The target is a bacterial Pleckstrin homology domain-containing protein.

Target sequence: MGFFDELMGNASEANIEKLEEQLDDILVDYEEIESGFKVLRDLFVFTDRRLLLVDKQGMTGKKVEYHSIPYKSITHFSVETAGSFDLDSELKIWISGSSEPIGKLFKKNSPIEDVQKTLASHVL

Starting nanobody, numbered sequentially along its chain: QVQLQESGGGLVQPGGSLRLSCAASGFTSSSRMMSWVRQAPEKGLEWVSTIRQSGKRAYYKDSVKGRFTVSRDNAKNTLYLQMNSLKPEDAAQYYCARPAGGKPPENGGNLDLRGQGTQVTVSS

Computed backbone of the complex, before any changes:
């Protein structure tokens, strides 16, 4: 089984090793990465403590935003699947103390089902 | 079948060295933090060290810092503990273990998998 196959669908463990190297300065002591999903320019990292949304900013991608969302701060979330005329799906996440949700678009062939199930396993 | 198997224990003199190994099978150990714990006769389990998924950082009980080094070879699915400057109080049955969550064992973390152990004896 090739390295690319591990990344593309069946082995979050391969992504975890690389994710930990990339996120070493962000993770706290004993924080364990459980899974990660790359969706366009976004990276959804689920740990035993939080959802980390990693967003590369700007044209060069040199600016990176790390948005830490403790699971207990998530009040609800929604998934809007693609309709007959839409190819995109949308995940919205509401957090305590904020009236506007965090919205993330998922293009065709994006792993929104895996992301939604993983989010649900931590919030519900 | 998920298993951890320790090896490398033995009898050494005070000040001596041993290298313990732990072979993991039935799961990809690189997706998880892994720990070494030990148990002396008629005592409870004592946490010794934990290594992060990539192997780039590790945490140690204060009494072993500077003397013990935990490492991992993720390609071989194997965990190691290099023990130098051994003292009589280090004599114990040593286990490699998989923590149940991200909490350190000394802070109430539980183990969801443990091997059979390997004996380390320190005597003059």
């Amino acid at each position: 089984m090739g390295f690319f196959d591990e990344l593309m669908g069946n082995a979050s463990e391969a992504n975890i090793e690389k994710l930990e190297e990339q996120l070493d300065d962000i993770l706290v002591d004993y924080e364990e990465i459980e899974s990660g999903f790359k969706v366009l320019r976004d990276l959804f990292v689920f740990t035993d403590r939080r959802l980390l949304l990693v967003d590369k900013q700007g044209m060069t991608g040199k600016k990176v935003e790390y948005h830490s969302i403790p699971y207990k701060s998530i009040t609800h979330f929604s998934v809007e699947t693609a309709g007959s005329f839409d190819l995109d799906s949308e995940l919205k996440i509401w957090i305590s103390g904020s009236s506007e949700p965090i919205g993330k678009l998922f293009k065709k062939n994006s792993p929104i089902e895996d992301v939604q199930k993983t989010l649900a396993s931590h919030v519900l | 079948q998920v298993q951890l198997q320790e090896s490398g224990g033995g009898l050494v003199q005070p000040g001596g060295s041993l290298r313990l190994s732990c072979a993991a099978s039935g799961f990809t150990s690189s997706s998880r933090m892994m720990s070494w714990v030990r148990q002396a006769p008629e005592k409870g389990l004592e946490w010794v060290s934990t290594i992060r998924q990539s192997g780039k950082r590790a945490y140690y009980k204060d009494s072993v810092k500077g003397r013990f080094t935990v490492s991992r070879d993720n390609a071989k699915n194997t965990l190691y503990l290099q023990m130098n400057s051994l003292k009589p109080e280090d004599a114990a049955q040593y286990y490699c273990a998989r923590p149940a969550g991200g909490k350190p064992p000394e802070n109430g973390g539980n183990l969801d998998l443990r091997g059979q152990g390997t004996q380390v004896t320190v005597s003059s």

Every structure and binding outcome here is computed rather than measured.

## Variant 1: S54E and Y59H

Introducing S54E and Y59H into the binder decreases its predicted affinity for the target. In the starting design, S54 in CDR2 hydrogen-bonds to target E20, while binder Y59 rests against target D29 and Y30. The variant has no reliable modelled pose. A glutamate beside E20 could cause charge repulsion, but replacing the tyrosine may also matter. The starting design remains the running best.

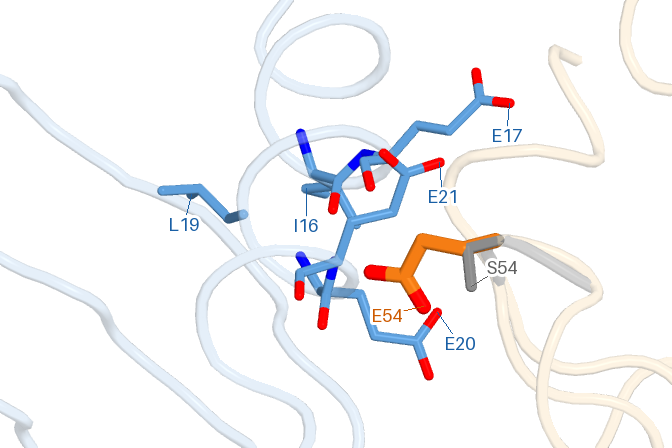
S54E laid onto the earlier design's pose near target E17, E20 and E21, with the old side chain gray, the new one orange and target residues blue. Each close-up shows one of several predicted models, with close polar atoms joined by dashes; the discussion ignores those that don't recur across predictions.

## Variant 2: T28Y and S30G

The predicted affinity conferred by T28Y and S30G exceeds that of the running best, so both CDR1 mutations carry forward. Binder T28 sat against target E13, whereas the longer tyrosine leans on target E17 and hydrogen-bonds to it. Binder position 30 only grazes the target before and after. The new bond may help, but neither mutation is tested alone.

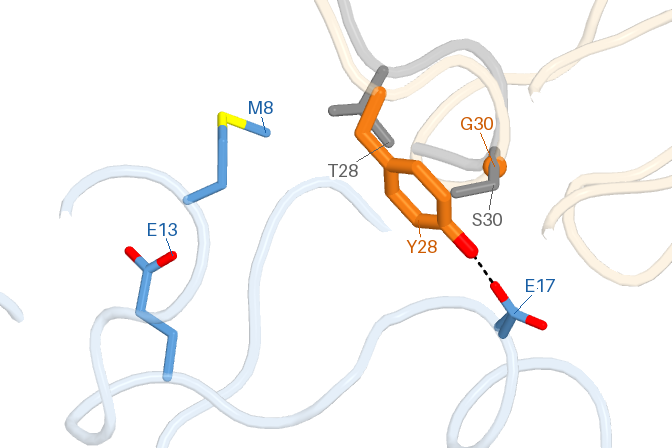
T28Y and S30G with target M8, E13 and E17.

## Variant 3: R57Y

R57Y makes the nanobody bind worse in the prediction and is dropped. R57 in CDR2 forms a salt bridge with D24 on a target helix. Tyrosine still touches D24 and adds a hydrogen bond to target D25, but it has no positive charge, which is a likely cost on this acidic patch. Nearby contacts also shift, with binder Q53 trading its bond to the target backbone for bonds to side chains.

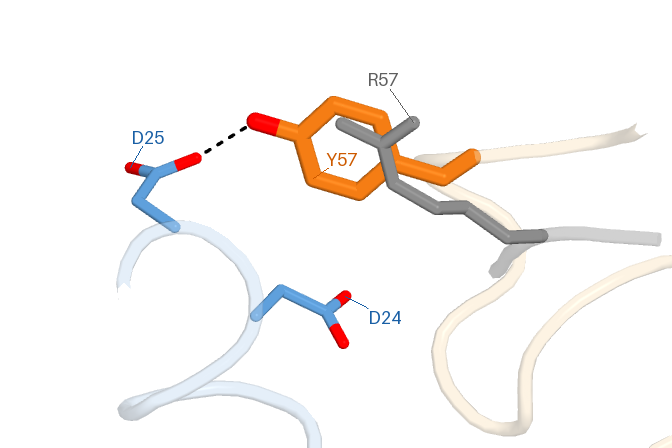
R57Y with target D24 and D25.

## Variant 4: G30K and Q53W

G30K with Q53W is worth a look, because it severely impairs predicted binding. In the running best, binder G30 only skims target E17, but Q53 in CDR2 nestles against target I16 and hydrogen-bonds to the backbone of target I33. Tryptophan may be too bulky there, although no dependable pose emerges and the lysine could share the blame. Neither is kept.

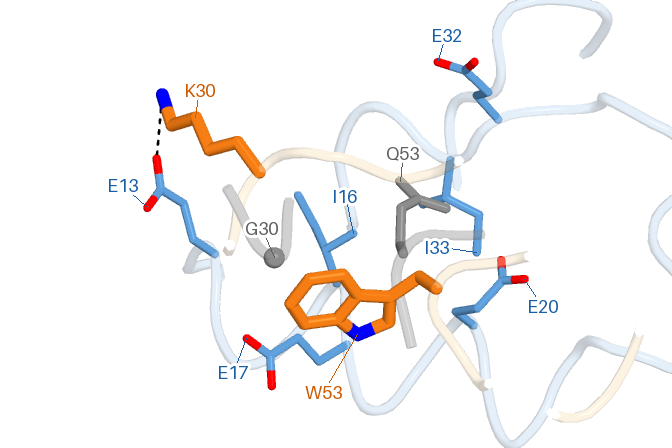
Q53W and G30K with target I16, E17, E20 and I33.

## Variant 5: R57H

Introducing R57H lowers the binder's predicted affinity, so arginine stays. The variant cannot be placed on the target with confidence. Histidine is shorter than arginine and mostly uncharged at neutral pH, so it probably cannot maintain the salt bridge to target D24.

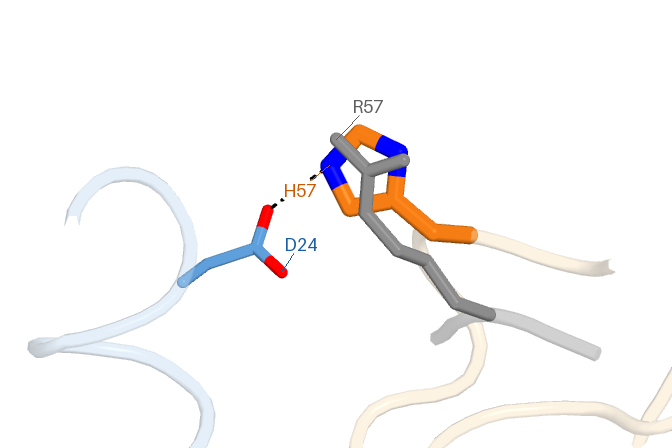
R57H with target D24.

## Variant 6: G30S and Q53R

The computed affinity conferred by G30S and Q53R trails that of the running best. Binder R53 preserves the glutamine's contacts with target I16 and I33 and adds a salt bridge to target E32, while binder position 30 stays peripheral. However, binder R32 loses its own bridge to that glutamate, and binder Y28 loses its hydrogen bond to target E17. The two arginines may be competing for one partner. The pair is set aside.

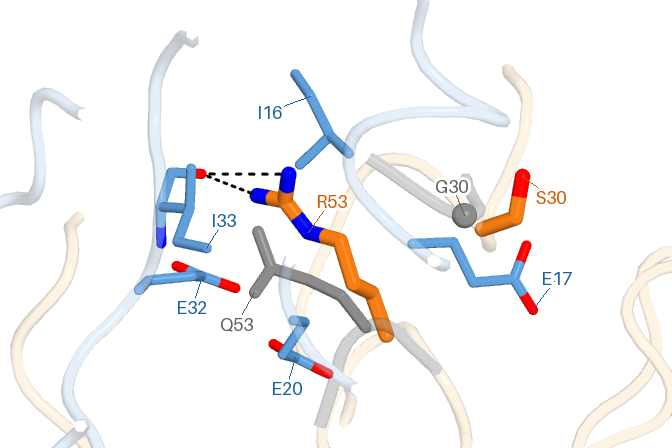
Q53R and G30S with target I16, E17, E32 and I33.

## Variant 7: S54G and Y59R

S54G and Y59R together are predicted to make the nanobody bind far worse, and both are discarded. Glycine removes the serine hydroxyl that bonds to target E20, and arginine replaces the aromatic ring lying against target D29 and Y30. With no trustworthy pose, either loss could be responsible. Extra positive charge is evidently no guarantee, even against an acidic surface.

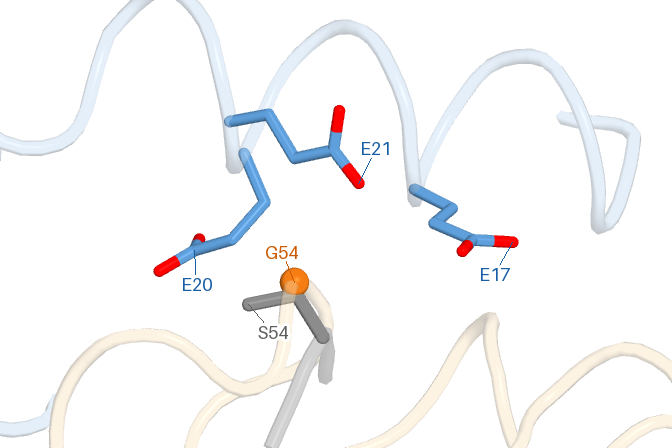
S54G with target E17, E20 and E21.

## Variant 8: R52I

R52I deserves a look, because it sharply weakens modelled binding. R52 in CDR2 forms a salt bridge with target E20, lies against target L27 and hydrogen-bonds to the target's loop backbone at V28 and E31. The variant yields no reliable pose, but a short hydrocarbon side chain can supply neither the charge nor those bonds. R52 looks like an anchor, and it stays.

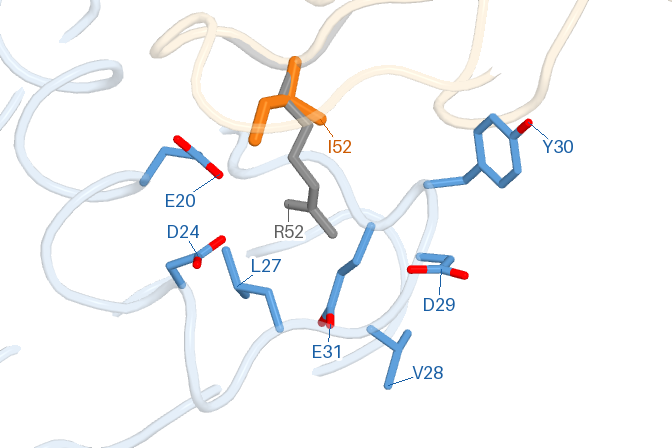
R52I with target E20, L27, V28 and E31.

## Variant 9: G101F

Introducing G101F into the binder increases its predicted affinity, giving a new running best. G101 in CDR3 had no lasting contact with the target. Phenylalanine spreads across target E32, I33, E34 and D48, probably covering surface that glycine left empty. Even acidic residues have carbon stretches on which a ring can rest. Elsewhere, binder R57 gains a salt bridge to target D29, while binder M33 and R52 shed some contacts.

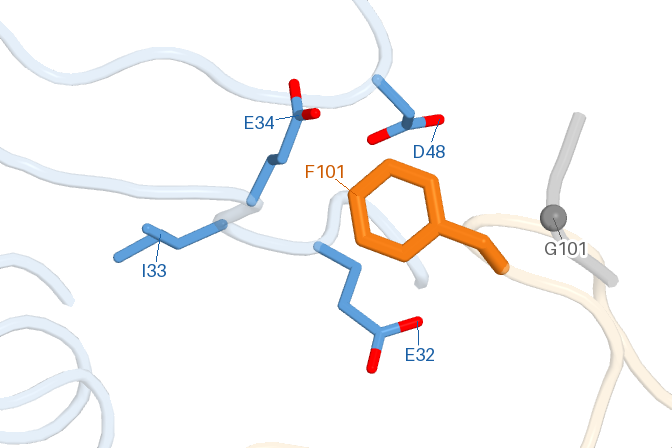
G101F with target E32, I33, E34 and D48.

## Variant 10: M33L

The predicted affinity conferred by M33L roughly equals that of the running best, which stays as it is. Like methionine, leucine at this CDR1 position sits against target Y30 and E32. The hydrogen bond to E32 comes from the binder's backbone and survives the swap. These similarly sized hydrophobic residues appear to do the same job.

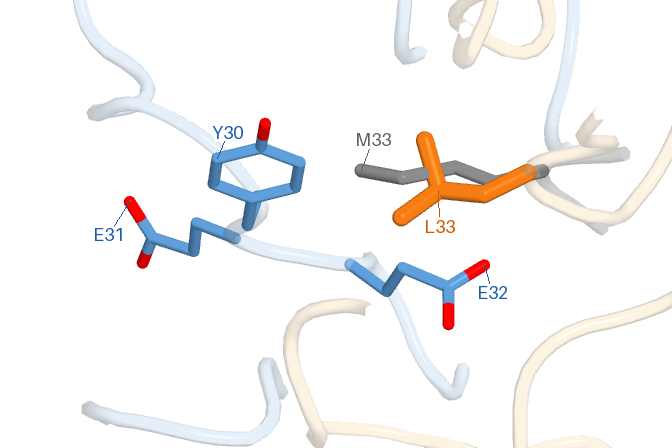
M33L with target Y30, E31 and E32.

## Variant 11: F101R

F101R makes the nanobody bind about the same in the prediction, so phenylalanine is retained. Arginine stays against target E34 and forms a salt bridge with target E32, but gives up the contacts with target I33 and D48. Binder P104 also loses touch with target Y30. The charge pairing may offset the reduced packing.

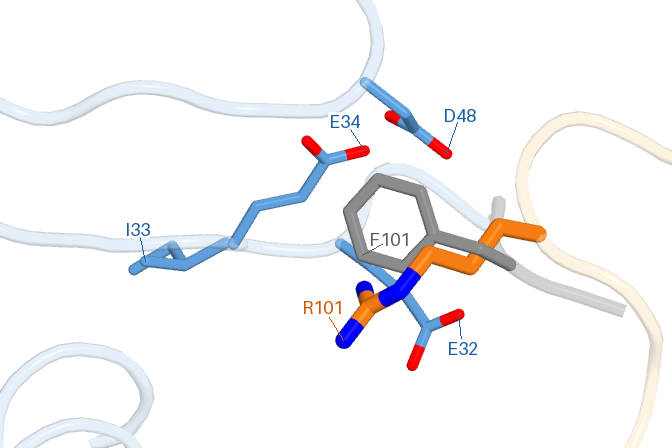
F101R with target E32, I33, E34 and D48.

## Variant 12: M33G and R52H

M33G with R52H merits a look, because it greatly impairs computed binding. Glycine removes the side chain resting on target Y30 and E32. Histidine probably lacks the reach and charge that let binder R52 engage target E20 and the backbone of target E31. No convincing pose is found, and although the result echoes R52I, it cannot be pinned on one mutation. Neither carries forward.

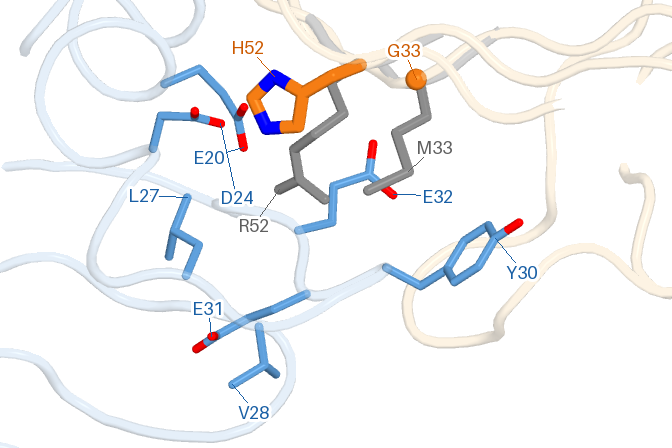
R52H and M33G laid onto the earlier design's pose, with target E20, Y30, E31 and E32.

## Variant 13: S54D and F101L

Introducing S54D and F101L causes a large drop in predicted affinity, and the running best is unchanged. Binder S54 now sits against target E21, so aspartate would bring like charges together. Leucine may also cover less of the target patch around E34 and D48 than phenylalanine does. Both explanations are tentative, since the variant's pose is uncertain.

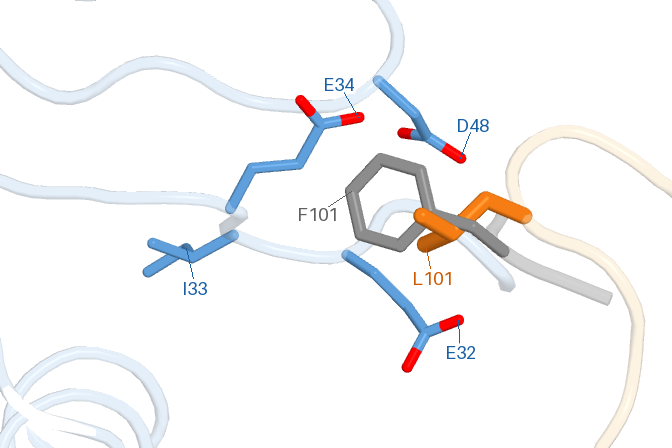
F101L with target E32, I33, E34 and D48.

## Variant 14: Y28T and M33L

The modelled affinity conferred by Y28T and M33L exceeds that of the running best, and both are adopted. The restored threonine leaves target E17 for E13, touching it and bonding to it through the binder backbone. Leucine keeps methionine's contacts. Binder R52 also regains its bond to the backbone of target V28, and binder S54 gains one to target D24.

M33L alone made little difference on this same background, which suggests that Y28T contributes, by itself or together with leucine. The tyrosine's arrival in a favorable pair did not establish that it was the better residue.

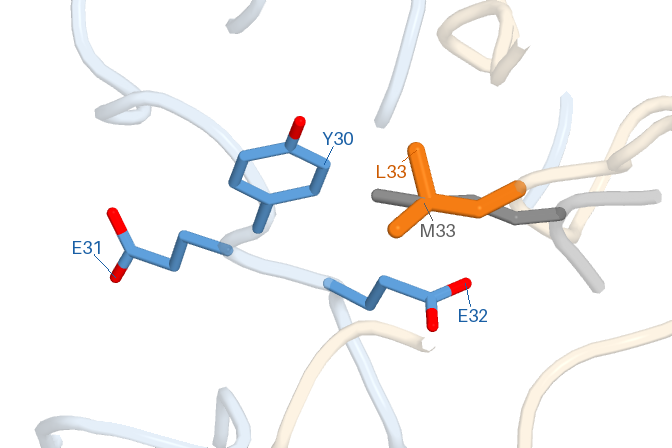
M33L with target Y30, E31 and E32.

## Variant 15: G108P

G108P is predicted to make the nanobody bind better, and it joins the running best. Neither residue at this CDR3 position makes sustained contact with the target, so direct contacts do not explain the gain. Proline restricts the backbone and may steady the loop in a useful shape. Elsewhere, binder R52 picks up a hydrogen bond to the backbone of target D29.

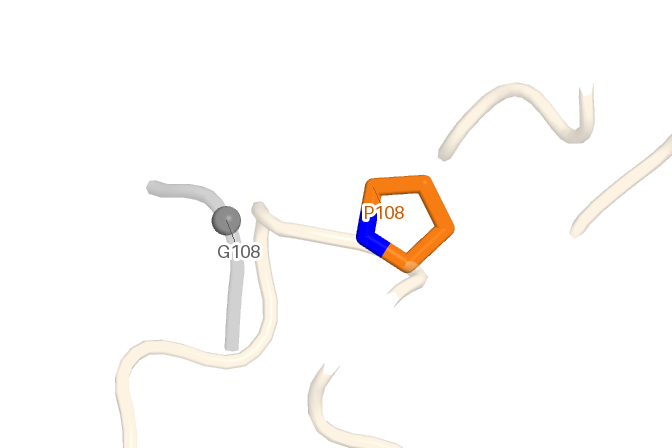
G108P with the old binder laid onto the new pose and no target residue close enough to draw.

## Variant 16: S54G and F101S

S54G with F101S is worth a look, because it impairs predicted binding. Binder G54 makes a backbone hydrogen bond to target E20 but loses serine's contacts with target E21 and D24. Binder S101 bonds to target E32 in place of the ring's broad packing, and binder T28 loses its hydrogen bonds to target E13. The new bonds seem insufficient compensation, and the pair is dropped.

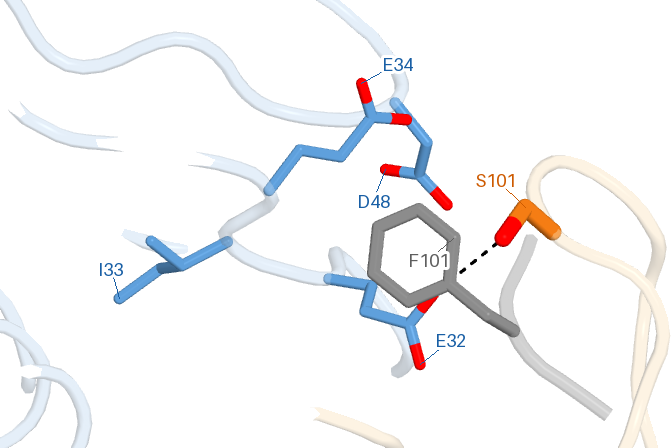
F101S with target E32, I33, E34 and D48.

## Variant 17: R57K

Introducing R57K into the binder decreases its expected affinity, so it is not kept. Arginine forms a salt bridge with target D24 and hydrogen-bonds to the target backbone at D24 and L27, whereas lysine only brushes D24. Both are positive, so the difference probably lies in arginine's reach and its flat guanidinium group, which can donate hydrogen bonds in several directions.

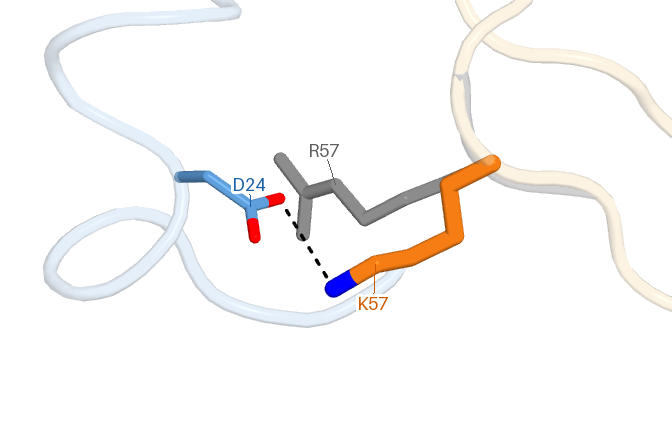
R57K with target D24, the old binder laid onto the new pose.

## The overall best design

The best design is variant 15, which differs from the start by S30G, M33L, G101F and G108P. It is predicted to bind far better than the starting nanobody, with a confidently modelled interface.

Final sequence: QVQLQESGGGLVQPGGSLRLSCAASGFTSGSRLMSWVRQAPEKGLEWVSTIRQSGKRAYYKDSVKGRFTVSRDNAKNTLYLQMNSLKPEDAAQYYCARPAFGKPPENPGNLDLRGQGTQVTVSS

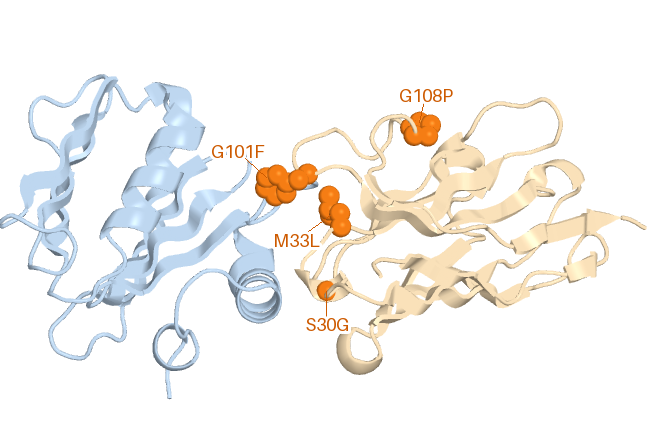
The final complex, with the target pale blue, the binder pale orange and side chains that differ from the start as orange spheres.

## What this target wants

The site is a strongly acidic stretch of helix and loop, and the predictions favor arginines at binder positions 52 and 57. Between them, they pair with target E20 and D24 and hydrogen-bond to the target backbone. Nearby, the favored design keeps neutral polar side chains, Q53 and S54, which bond to the target's carboxylates.

Packing supplies much of the rest. Binder Y59 and a medium-sized hydrophobic residue at 33, leucine or methionine, meet target Y30. Position 101 favors a large side chain that reaches target E32 and E34, with phenylalanine and arginine faring about equally. In CDR1, the small polar T28 engages target E13, and R32 pairs with target E32. Proline is favored at binder position 108, away from the contact surface.

The predictions argue against replacing R52 or R57, and at 57 even lysine falls short. On the weaker evidence of paired mutations, they also discourage acidic residues or glycine at 54, tryptophan or arginine at 53, glycine at 33, leucine or serine at 101, and giving up the tyrosine at 59.